# Grease and Charge on One Surface: Designing a Binder for Cmr5

How does a small protein hold a surface that is greasy in the middle and positively charged at the rim? That is the problem posed by bacterial Cmr5, the CRISPR type III-B/RAMP module-associated protein. Its site offers L50, P51, F55, L88, A92 and L95 as oily ground, with the arginines R39 and R62 beside it. Near N47 to L50 and again near N89, backbone groups are open to hydrogen bonds. A binder has to cover the grease, answer the charge and satisfy the backbone, all at once.

Every structure and every binding outcome here comes from a structure prediction model; none has been measured.

The target: MNKIKTLNQERASFVLSKIEEVKTKGKKYQEKFKTNAKRLSSLIISNGLLPTLAFLKSSSDRKPVYDVLDEWLKNKRFCQNDALAELLNSDAVKLRLVTMEALEFANWLKRIVEVEMEK

The binder we start from, 73 residues: MKFLTDLEFANQNFSDEDIEFLLAFAKEIDAKIDDDGDEDGEDKVMKKIQKAMDVIFNGDFDDDTVEKILSSD

Computed backbone of the complex, before any changes:
Amino acid sequence: MNKIKTLNQERASFVLSKIEEVKTKGKKYQEKFKTNAKRLSSLIISNGLLPTLAFLKSSSDRKPVYDVLDEWLKNKRFCQNDALAELLNSDAVKLRLVTMEALEFANWLKRIVEVEMEK
Amino acid sequence: MKFLTDLEFANQNFSDEDIEFLLAFAKEIDAKIDDDGDEDGEDKVMKKIQKAMDVIFNGDFDDDTVEKILSSD
Repeated sequence: MNKIKTLNQERASFVLSKIEEVKTKGKKYQEKFKTNAKRLSSLIISNGLLPTLAFLKSSSDRKPVYDVLDEWLKNKRFCQNDALAELLNSDAVKLRLVTMEALEFANWLKRIVEVEMEK
Repeated sequence: MKFLTDLEFANQNFSDEDIEFLLAFAKEIDAKIDDDGDEDGEDKVMKKIQKAMDVIFNGDFDDDTVEKILSSD
């Protein structure tokens, strides 16, 4: 029995757990989460991580996706505090590494949302 | 790739006040631009957020600049 998970297995497991929480919410909440979660990777690619974080955090409709990403970054110790605040003051190496991780996470989020929340 | 724009912000010392102002400004832009699912509206919000970050980074942030960013097309 393999006791060590790959980072992709951890990403997938975390995302599944969050989607199960989202499924306990109302249908409008779920539709907004789905829409924003599916766009996360393209938003980061097109605009950069920092503007994307501000965009997500600024709206109650988009805040749930911000919170999922923020919690993941804390759980994996890429950040200790609020991602937007911390990363605005980080060095270029850290910002680059966290952006790469955010993109991998966003791809898993989109993939699992498509399987679990679309019919 | 926009990640090069993020690198321009690296090694900056944003104060807590700057960050709170950025978020309040982003919320105001979002409220003024009807972006409920409209990609063109969301693109406008995102561009204004990027301009605000640039202005804060360069230290040129004042009331006239805020009004120009909010009112620009």

This binder is our first reference. Its helix 3 lays M46, I49 and M53 along the target's N47, P51 and F55, while acids on helices 2 and 3 and the loop between them face the arginines. A mutant replaces the reference only if it is predicted to bind better.

## The greasy strip and the two arginines

Should K2P + I19L + M53P be considered a gain-of-binding mutant? In the reference, K2, in the first loop, touches the target's S46. I19, on helix 2, rests against A85 and L88, and M53, on helix 3, covers L50 and P51. No, it is predicted to lose binding, and the reference stays. The model no longer settles on a trustworthy placement, so there are no new contacts to read. Proline disrupts helices, which may be the trouble at position 53, but three replacements made together cannot be told apart.

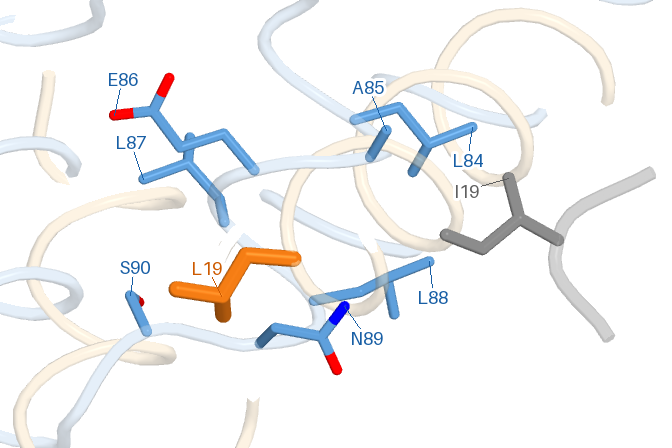
Close-up of I19L laid onto the earlier design's pose, with the old side chain gray, the new one orange, and target residues including A85 and L88 blue. Throughout, dashed lines are the polar contacts of just the one model drawn; the description keeps to bonds found in a majority of the models.

May I ask whether L23P + E42F is predicted to bind less or more avidly than the reference? L23, on helix 2, touches the target's K57 and L84. E42, on helix 3, forms a salt bridge with R39 and also lies against F55. Less avidly, the model predicts, and the reference is kept. Again no reliable placement emerges. Phenylalanine carries no charge to offer R39, a plausible cost, though the proline in helix 2 may matter as much.

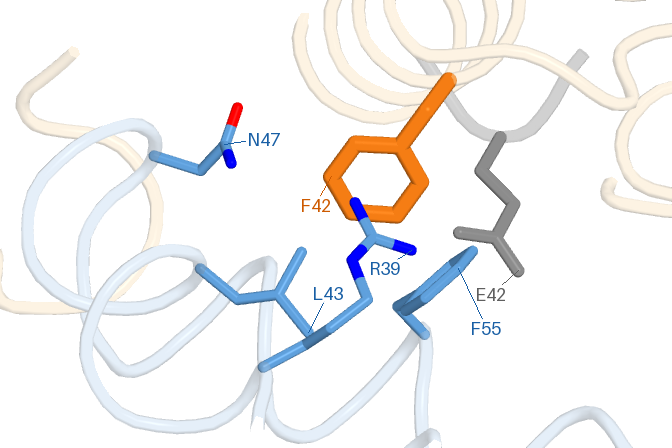
Close-up of E42F laid onto the earlier design's pose, near the target's R39 and F55.

If D35M + E42S were made, would binding suffer? Here D35, in the loop between helices 2 and 3, pairs with the target's R62, and E42 again holds R39 and touches F55. Yes, binding is expected to suffer, so the reference does not change. The mutant's placement is too uncertain to interpret. Both replacements remove a negative charge that faced an arginine, and that shared loss is the likeliest reason.

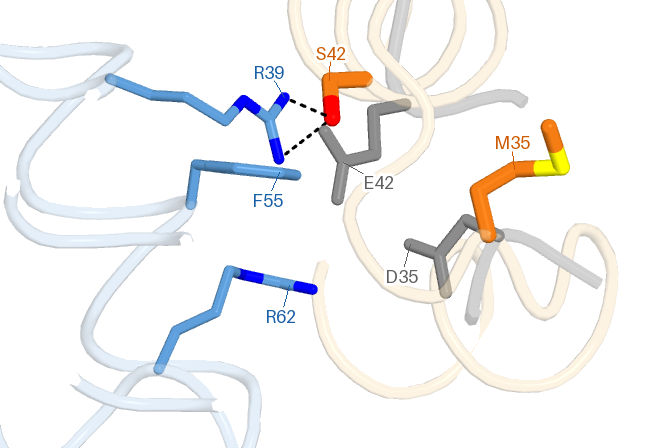
Close-up of E42S and D35M, with the target's R39, F55 and R62.

## Helix 3 and its neighbors

Should Q50I be considered a gain-of-binding mutant? Q50 sits on helix 3, where its side chain hydrogen-bonds to the backbone of the target's N47 and touches P51. Yes, it is predicted to gain binding, and I50 enters the reference. The hydrogen bond is gone, and the isoleucine now lies against both N47 and P51. Since this replacement stands alone, the credit is its own: an oily side chain probably suits the ground beside a proline better than a polar one.

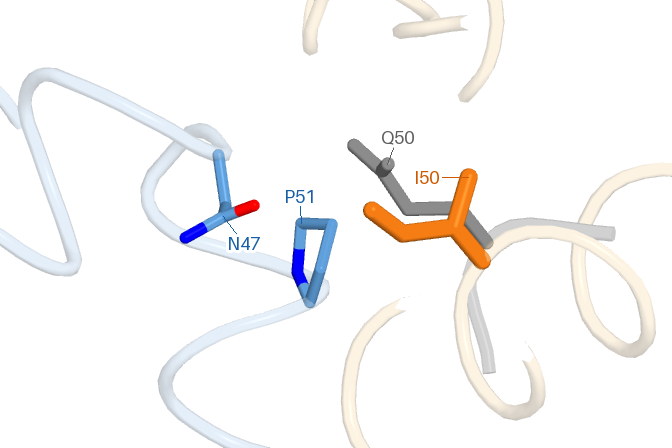
Close-up of Q50I beside the target's N47 and P51.

Is D6N + F9I + E42D predicted to bind less or more avidly than the reference? On helix 1, D6 hydrogen-bonds through its side chain to the backbone of the target's L49 and L50 and touches G48 and L95, while F9 makes only light contact with L50, P51 and L88. E42 bridges to both R39 and R62 and covers F55. Less avidly, by prediction, and none of the three is kept. N6 now bonds to the backbone of N47 instead, I9 finds no lasting partner, and D42 keeps R39 but not R62. The shorter reach of aspartate may explain that last change, but the overall loss cannot be assigned to one replacement.

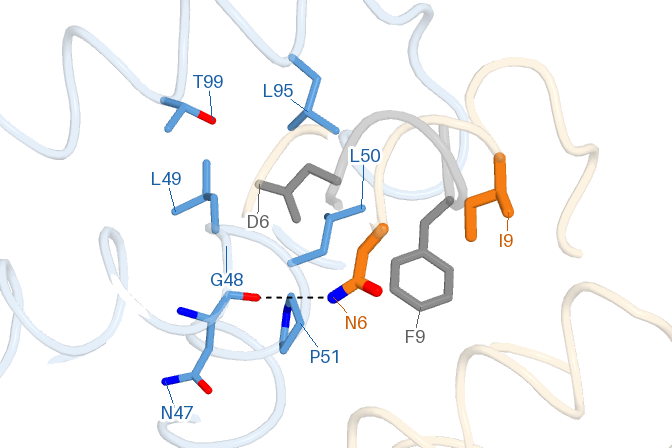
Close-up of D6N and F9I, with target residues including N47, L49, L50 and P51.

Suppose A26L + E39Q + V45W is made: would binding suffer? A26, on helix 2, only grazes the target's A54 and S58. On helix 3, E39 forms a salt bridge with R39, and V45 lies on F55. Yes, the model expects binding to suffer, and the reference stands. L26 does gain A54, and W45 keeps F55, but Q39 loses R39 and merely nears T35. Glutamine is neutral and cannot form a salt bridge, so that loss may contribute, though the three replacements remain entangled.

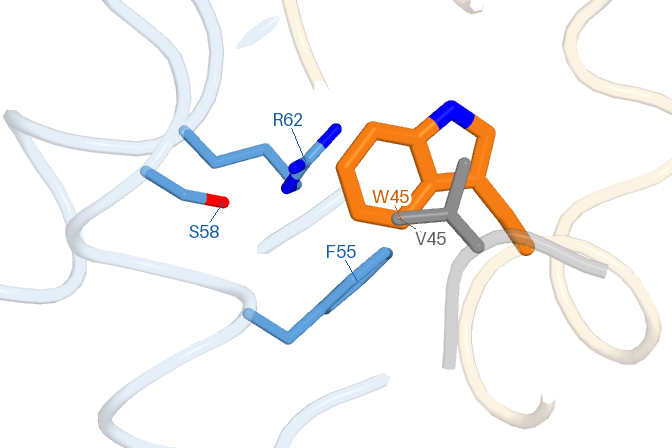
Close-up of V45W near the target's F55, S58 and R62.

Could L23N + K27N + I49L be a gain-of-binding mutant? On helix 2, L23 touches the target's K57 and K27 touches S58; on helix 3, I49 fills in against A54 and F55. No, it is predicted to lose binding, and by a large margin. The reference is unchanged, and no dependable placement is left to examine. Asparagine at position 23 puts a polar group where an oily one was, which may hurt, but nothing here separates it from its companions.

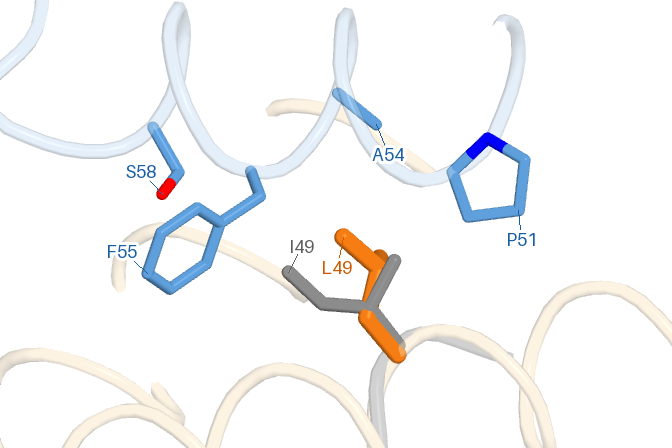
Close-up of I49L, with the target's P51, A54, F55 and S58.

## From R62 to the N89 loop

Now a single replacement on helix 2, D30S. D30 forms a salt bridge with the target's R62. Is the mutant predicted to bind less or more avidly than the reference? About equally avidly, the model says, so the reference keeps D30. S30 hydrogen-bonds to S58 and R62, and the binder's D34 takes up a salt bridge with R62. That second acid probably makes up for the lost charge.

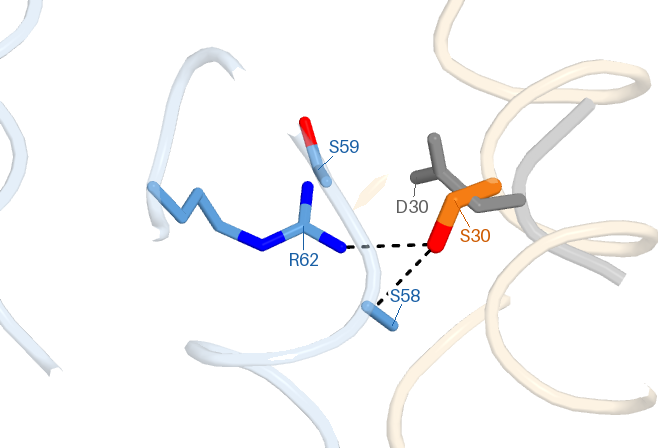
Close-up of D30S beside the target's S58, S59 and R62.

If K2A + F14W + E42D were made, would binding suffer? K2 now has no steady partner on the target. F14, in the loop after helix 1, covers L88 and hydrogen-bonds through its backbone to N89. E42 holds R39 and R62 and touches F55. No, binding is predicted to improve, and all three replacements join the reference. A2 pairs backbone to backbone with I45 and touches N47; W14 keeps both of F14's contacts; D42 keeps R39 and F55. The binder's N13 adds a backbone hydrogen bond to N89. The bonds gained along the target's backbone may explain the improvement, but the credit stays shared.

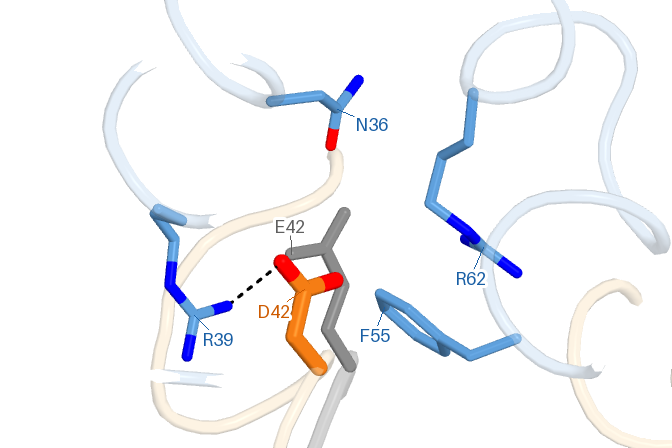
Close-up of E42D, with the target's N36, R39, F55 and R62.

## The oily ground at P51 and F55

Should I49F + M53W be considered a gain-of-binding mutant? Both positions lie on helix 3, I49 against the target's A54 and F55, M53 against L50 and P51. No, it is predicted to lose binding heavily, and the reference remains. The model finds no placement it can stand behind. Both newcomers are oily enough, so bulk is the likelier problem: two large, rigid rings may not fit where slimmer chains did.

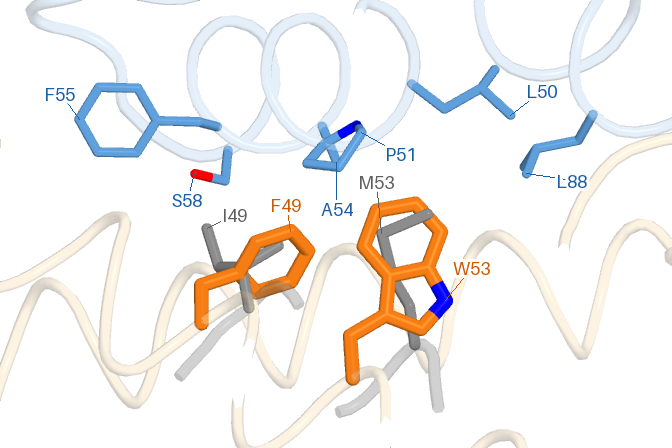
Close-up of M53W and I49F, with target residues including L50, P51, A54 and F55.

Is M46A + I49D predicted to bind less or more avidly than the reference? M46, also on helix 3, spans the target's N47, P51, T52 and F55, and I49 covers A54 and F55. Far less avidly, by the model's account, so neither replacement is carried on. The position of the binder becomes unclear. One replacement trims away oily surface and the other sets a charge on greasy ground; either could be costly, and the pair does not say which is worse.

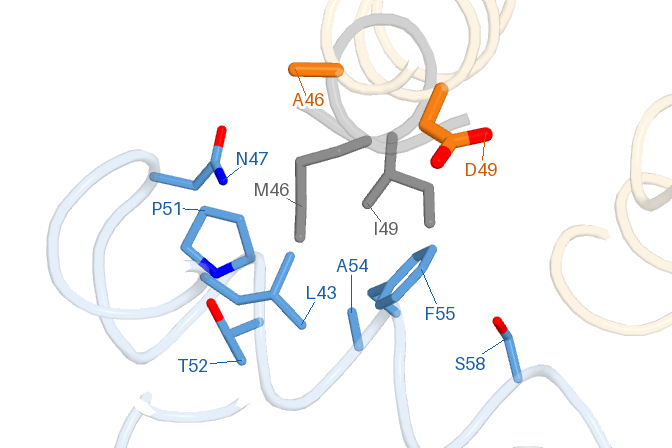
Close-up of I49D and M46A laid onto the earlier design's pose, with target residues including N47, P51, A54 and F55.

## The first loops and the end of helix 3

If N11S were made, would binding suffer? N11, in the loop after helix 1, pairs backbone to backbone with the target's L88. No, it is expected to hold steady, and the reference keeps N11. S11 makes the same pairing, presumably because the side chain takes no part in it.

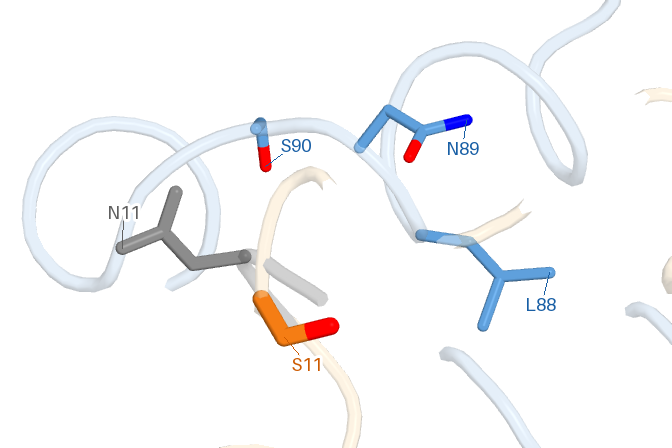
Close-up of N11S near the target's L88, N89 and S90.

Should A2V be considered a gain-of-binding mutant? A2 sits in the first loop, paired through its backbone with the target's I45 and touching N47. No, binding is predicted to be neutral, and A2 stays. V2 gives up both partners and lies against R96 instead, while the side chain of the binder's T5 picks up a hydrogen bond to the backbone of N47. The gains and losses may simply cancel.

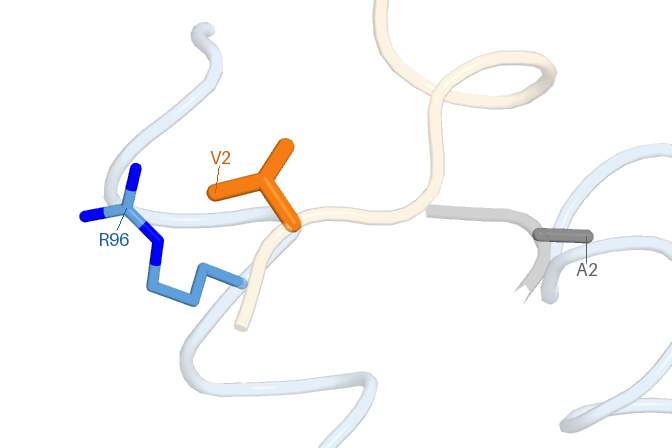
Close-up of A2V beside the target's R96, with the old binder laid onto the new pose.

What of M53N, made alone: is it predicted to bind less or more avidly than the reference? M53 covers the target's L50 and P51 from helix 3. Far less avidly, the model predicts, and M53 stays. The mutant has no convincing placement. With nothing else altered, the loss belongs to this replacement, and the likely reason is plain: asparagine is shorter and polar, a poor cover for a leucine and a proline.

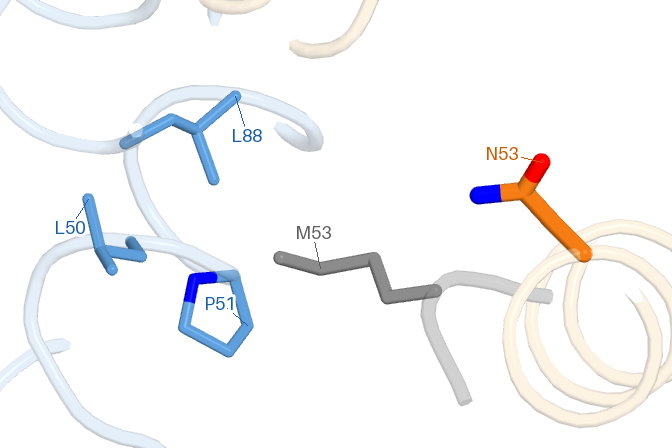
Close-up of M53N laid onto the earlier design's pose, with the target's L50, P51 and L88.

If L23V + D30S were made, would binding suffer? L23 touches the target's K57 and L84, and D30 holds R62 by a salt bridge. No, binding is predicted to improve, and V23 and S30 enter the reference. V23 only skims K57 and L84, while S30 hydrogen-bonds to S58 and R62 and rests on S58. D30S alone was predicted neutral against an earlier reference, which hints that L23V, or the pairing, matters. Yet V23 touches less than L23 did, so the contacts do not explain the gain.

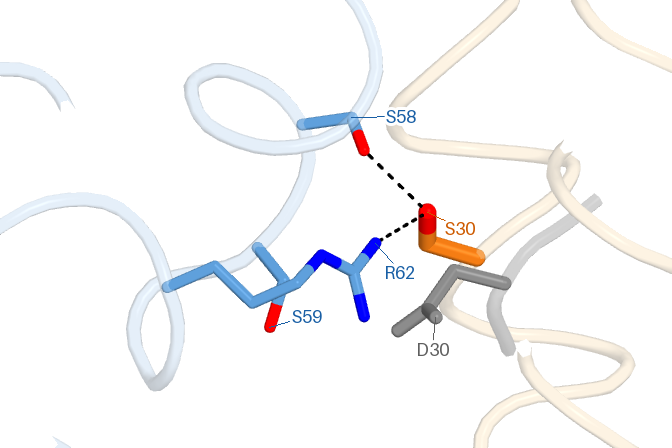
Close-up of D30S, with the target's S58, S59 and R62.

Should A10N + D42W + M46I be considered a gain-of-binding mutant? A10, just after helix 1, lies loosely among the target's L50, L87, L88, S90 and L95. D42 bridges to R39 and R62 and touches F55; M46 covers N47, P51 and F55. No, it is predicted to lose binding by a wide margin, and the reference holds. The new placement cannot be trusted. Tryptophan has no negative charge for the arginines, one likely cost among three unseparated changes.

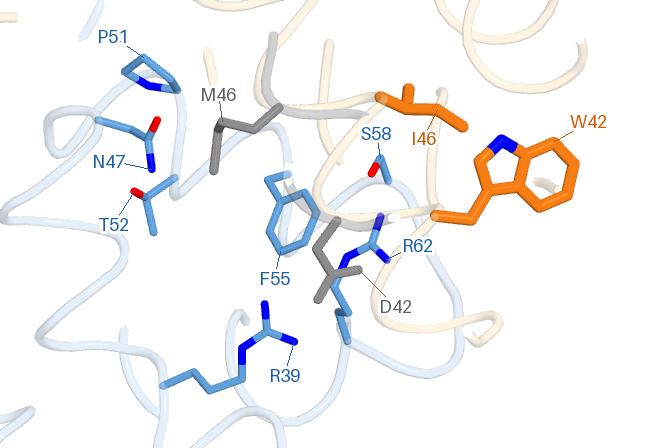
Close-up of M46I and D42W laid onto the earlier design's pose, with target residues including R39, N47, P51 and F55.

## Helix 1 and the supporting positions

Is A10I predicted to bind less or more avidly than the reference? The old alanine has the same loose surroundings as before. Equally avidly, or nearly so, by prediction, and A10 is retained. I10 does settle against the target's D91, A92 and L95, yet the added contact brings no predicted benefit, and the contacts do not say why.

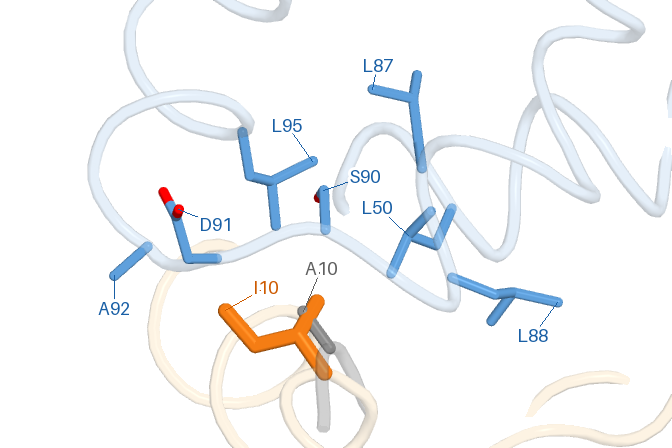
Close-up of A10I, with target residues including L88, D91, A92 and L95.

If L22Q + D38W were made, would binding suffer? L22, on helix 2, barely meets the target's L88, and D38, in the loop before helix 3, barely meets R39. Yes, binding is predicted to suffer badly, and the reference is unchanged. No firm placement survives. Contacts this slight do not account for so large a loss, and the two replacements cannot be separated.

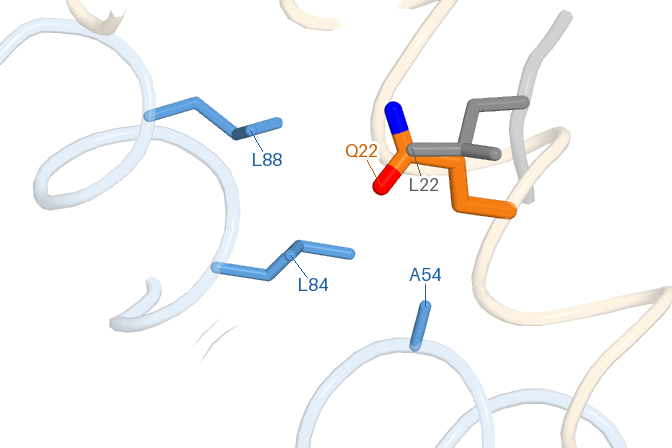
Close-up of L22Q laid onto the earlier design's pose, with the target's A54, L84 and L88.

Should F9I + G41A be considered a gain-of-binding mutant? F9, on helix 1, lightly touches the target's L50 and L88; G41, on helix 3, has no steady partner there. Yes, it is predicted to gain binding, and both replacements are adopted. I9 now sits firmly on L50, A41 still meets nothing on the target, and S30 loses its hydrogen bond to S58. Alanine favors a helix more than glycine does, so A41 may steady helix 3, but the credit remains joint.

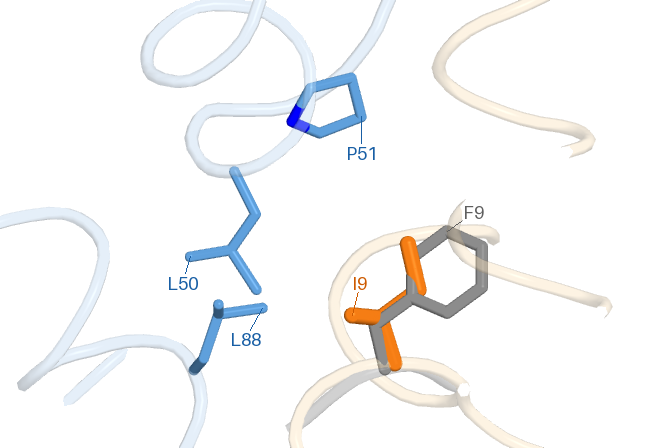
Close-up of F9I, with the target's L50, P51 and L88.

This last mutant is the overall best, predicted to bind far better than the starting binder, with a confidently modelled interface. It carries K2A, F9I, F14W, L23V, D30S, G41A, E42D and Q50I: MAFLTDLEIANQNWSDEDIEFLVAFAKEISAKIDDDGDEDADDKVMKKIIKAMDVIFNGDFDDDTVEKILSSD

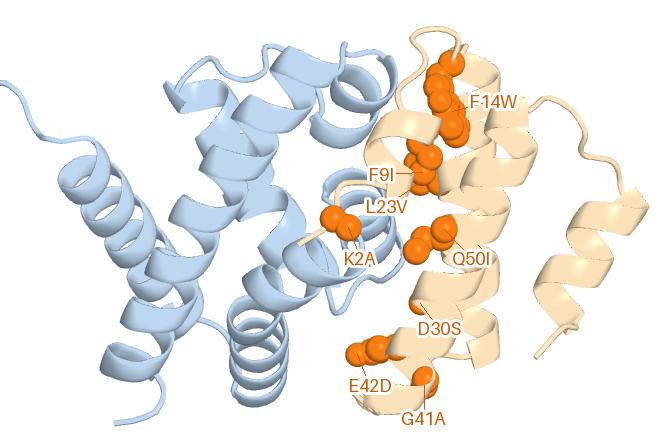
The whole final complex, target pale blue and binder pale orange, with the side chains that differ from the start as orange spheres.

## What this target wants from a binder

What, then, do the predictions favor? First, an oily face on helix 3. M53 over the target's L50 and P51 has the clearest support, because asparagine there, on its own, is heavily penalized; proline and tryptophan also fail, though in company. I50 beside P51 is favored over glutamine, again on its own evidence. M46 and I49 look equally worth keeping, but every replacement tried there came with others.

Second, negative charge facing R39. Position 42 seems to want an acid: phenylalanine, serine and tryptophan all appear in losing mutants, while aspartate appears in one losing and one winning combination. Near R62, serine at position 30 does as well as aspartate, with D34 nearby to supply charge. D6, bonded to the backbone of L49 and L50, is best left alone, since its one replacement sits in a losing trio.

Third, W14 over L88, with backbone hydrogen bonds to N89 from N13 and W14, belongs to the best design, though its separate worth is untested. Isoleucine at position 9 has both lost and won in company, so it remains a tentative choice.

Positions 2, 10 and 11 tolerate the single replacements A2V, A10I and N11S, and offer little predicted return. The predictions advise against polar side chains on the greasy strip, and give reason for caution with proline inside the helices, oversized rings at positions 49 and 53, and the loss of acids that face the arginines.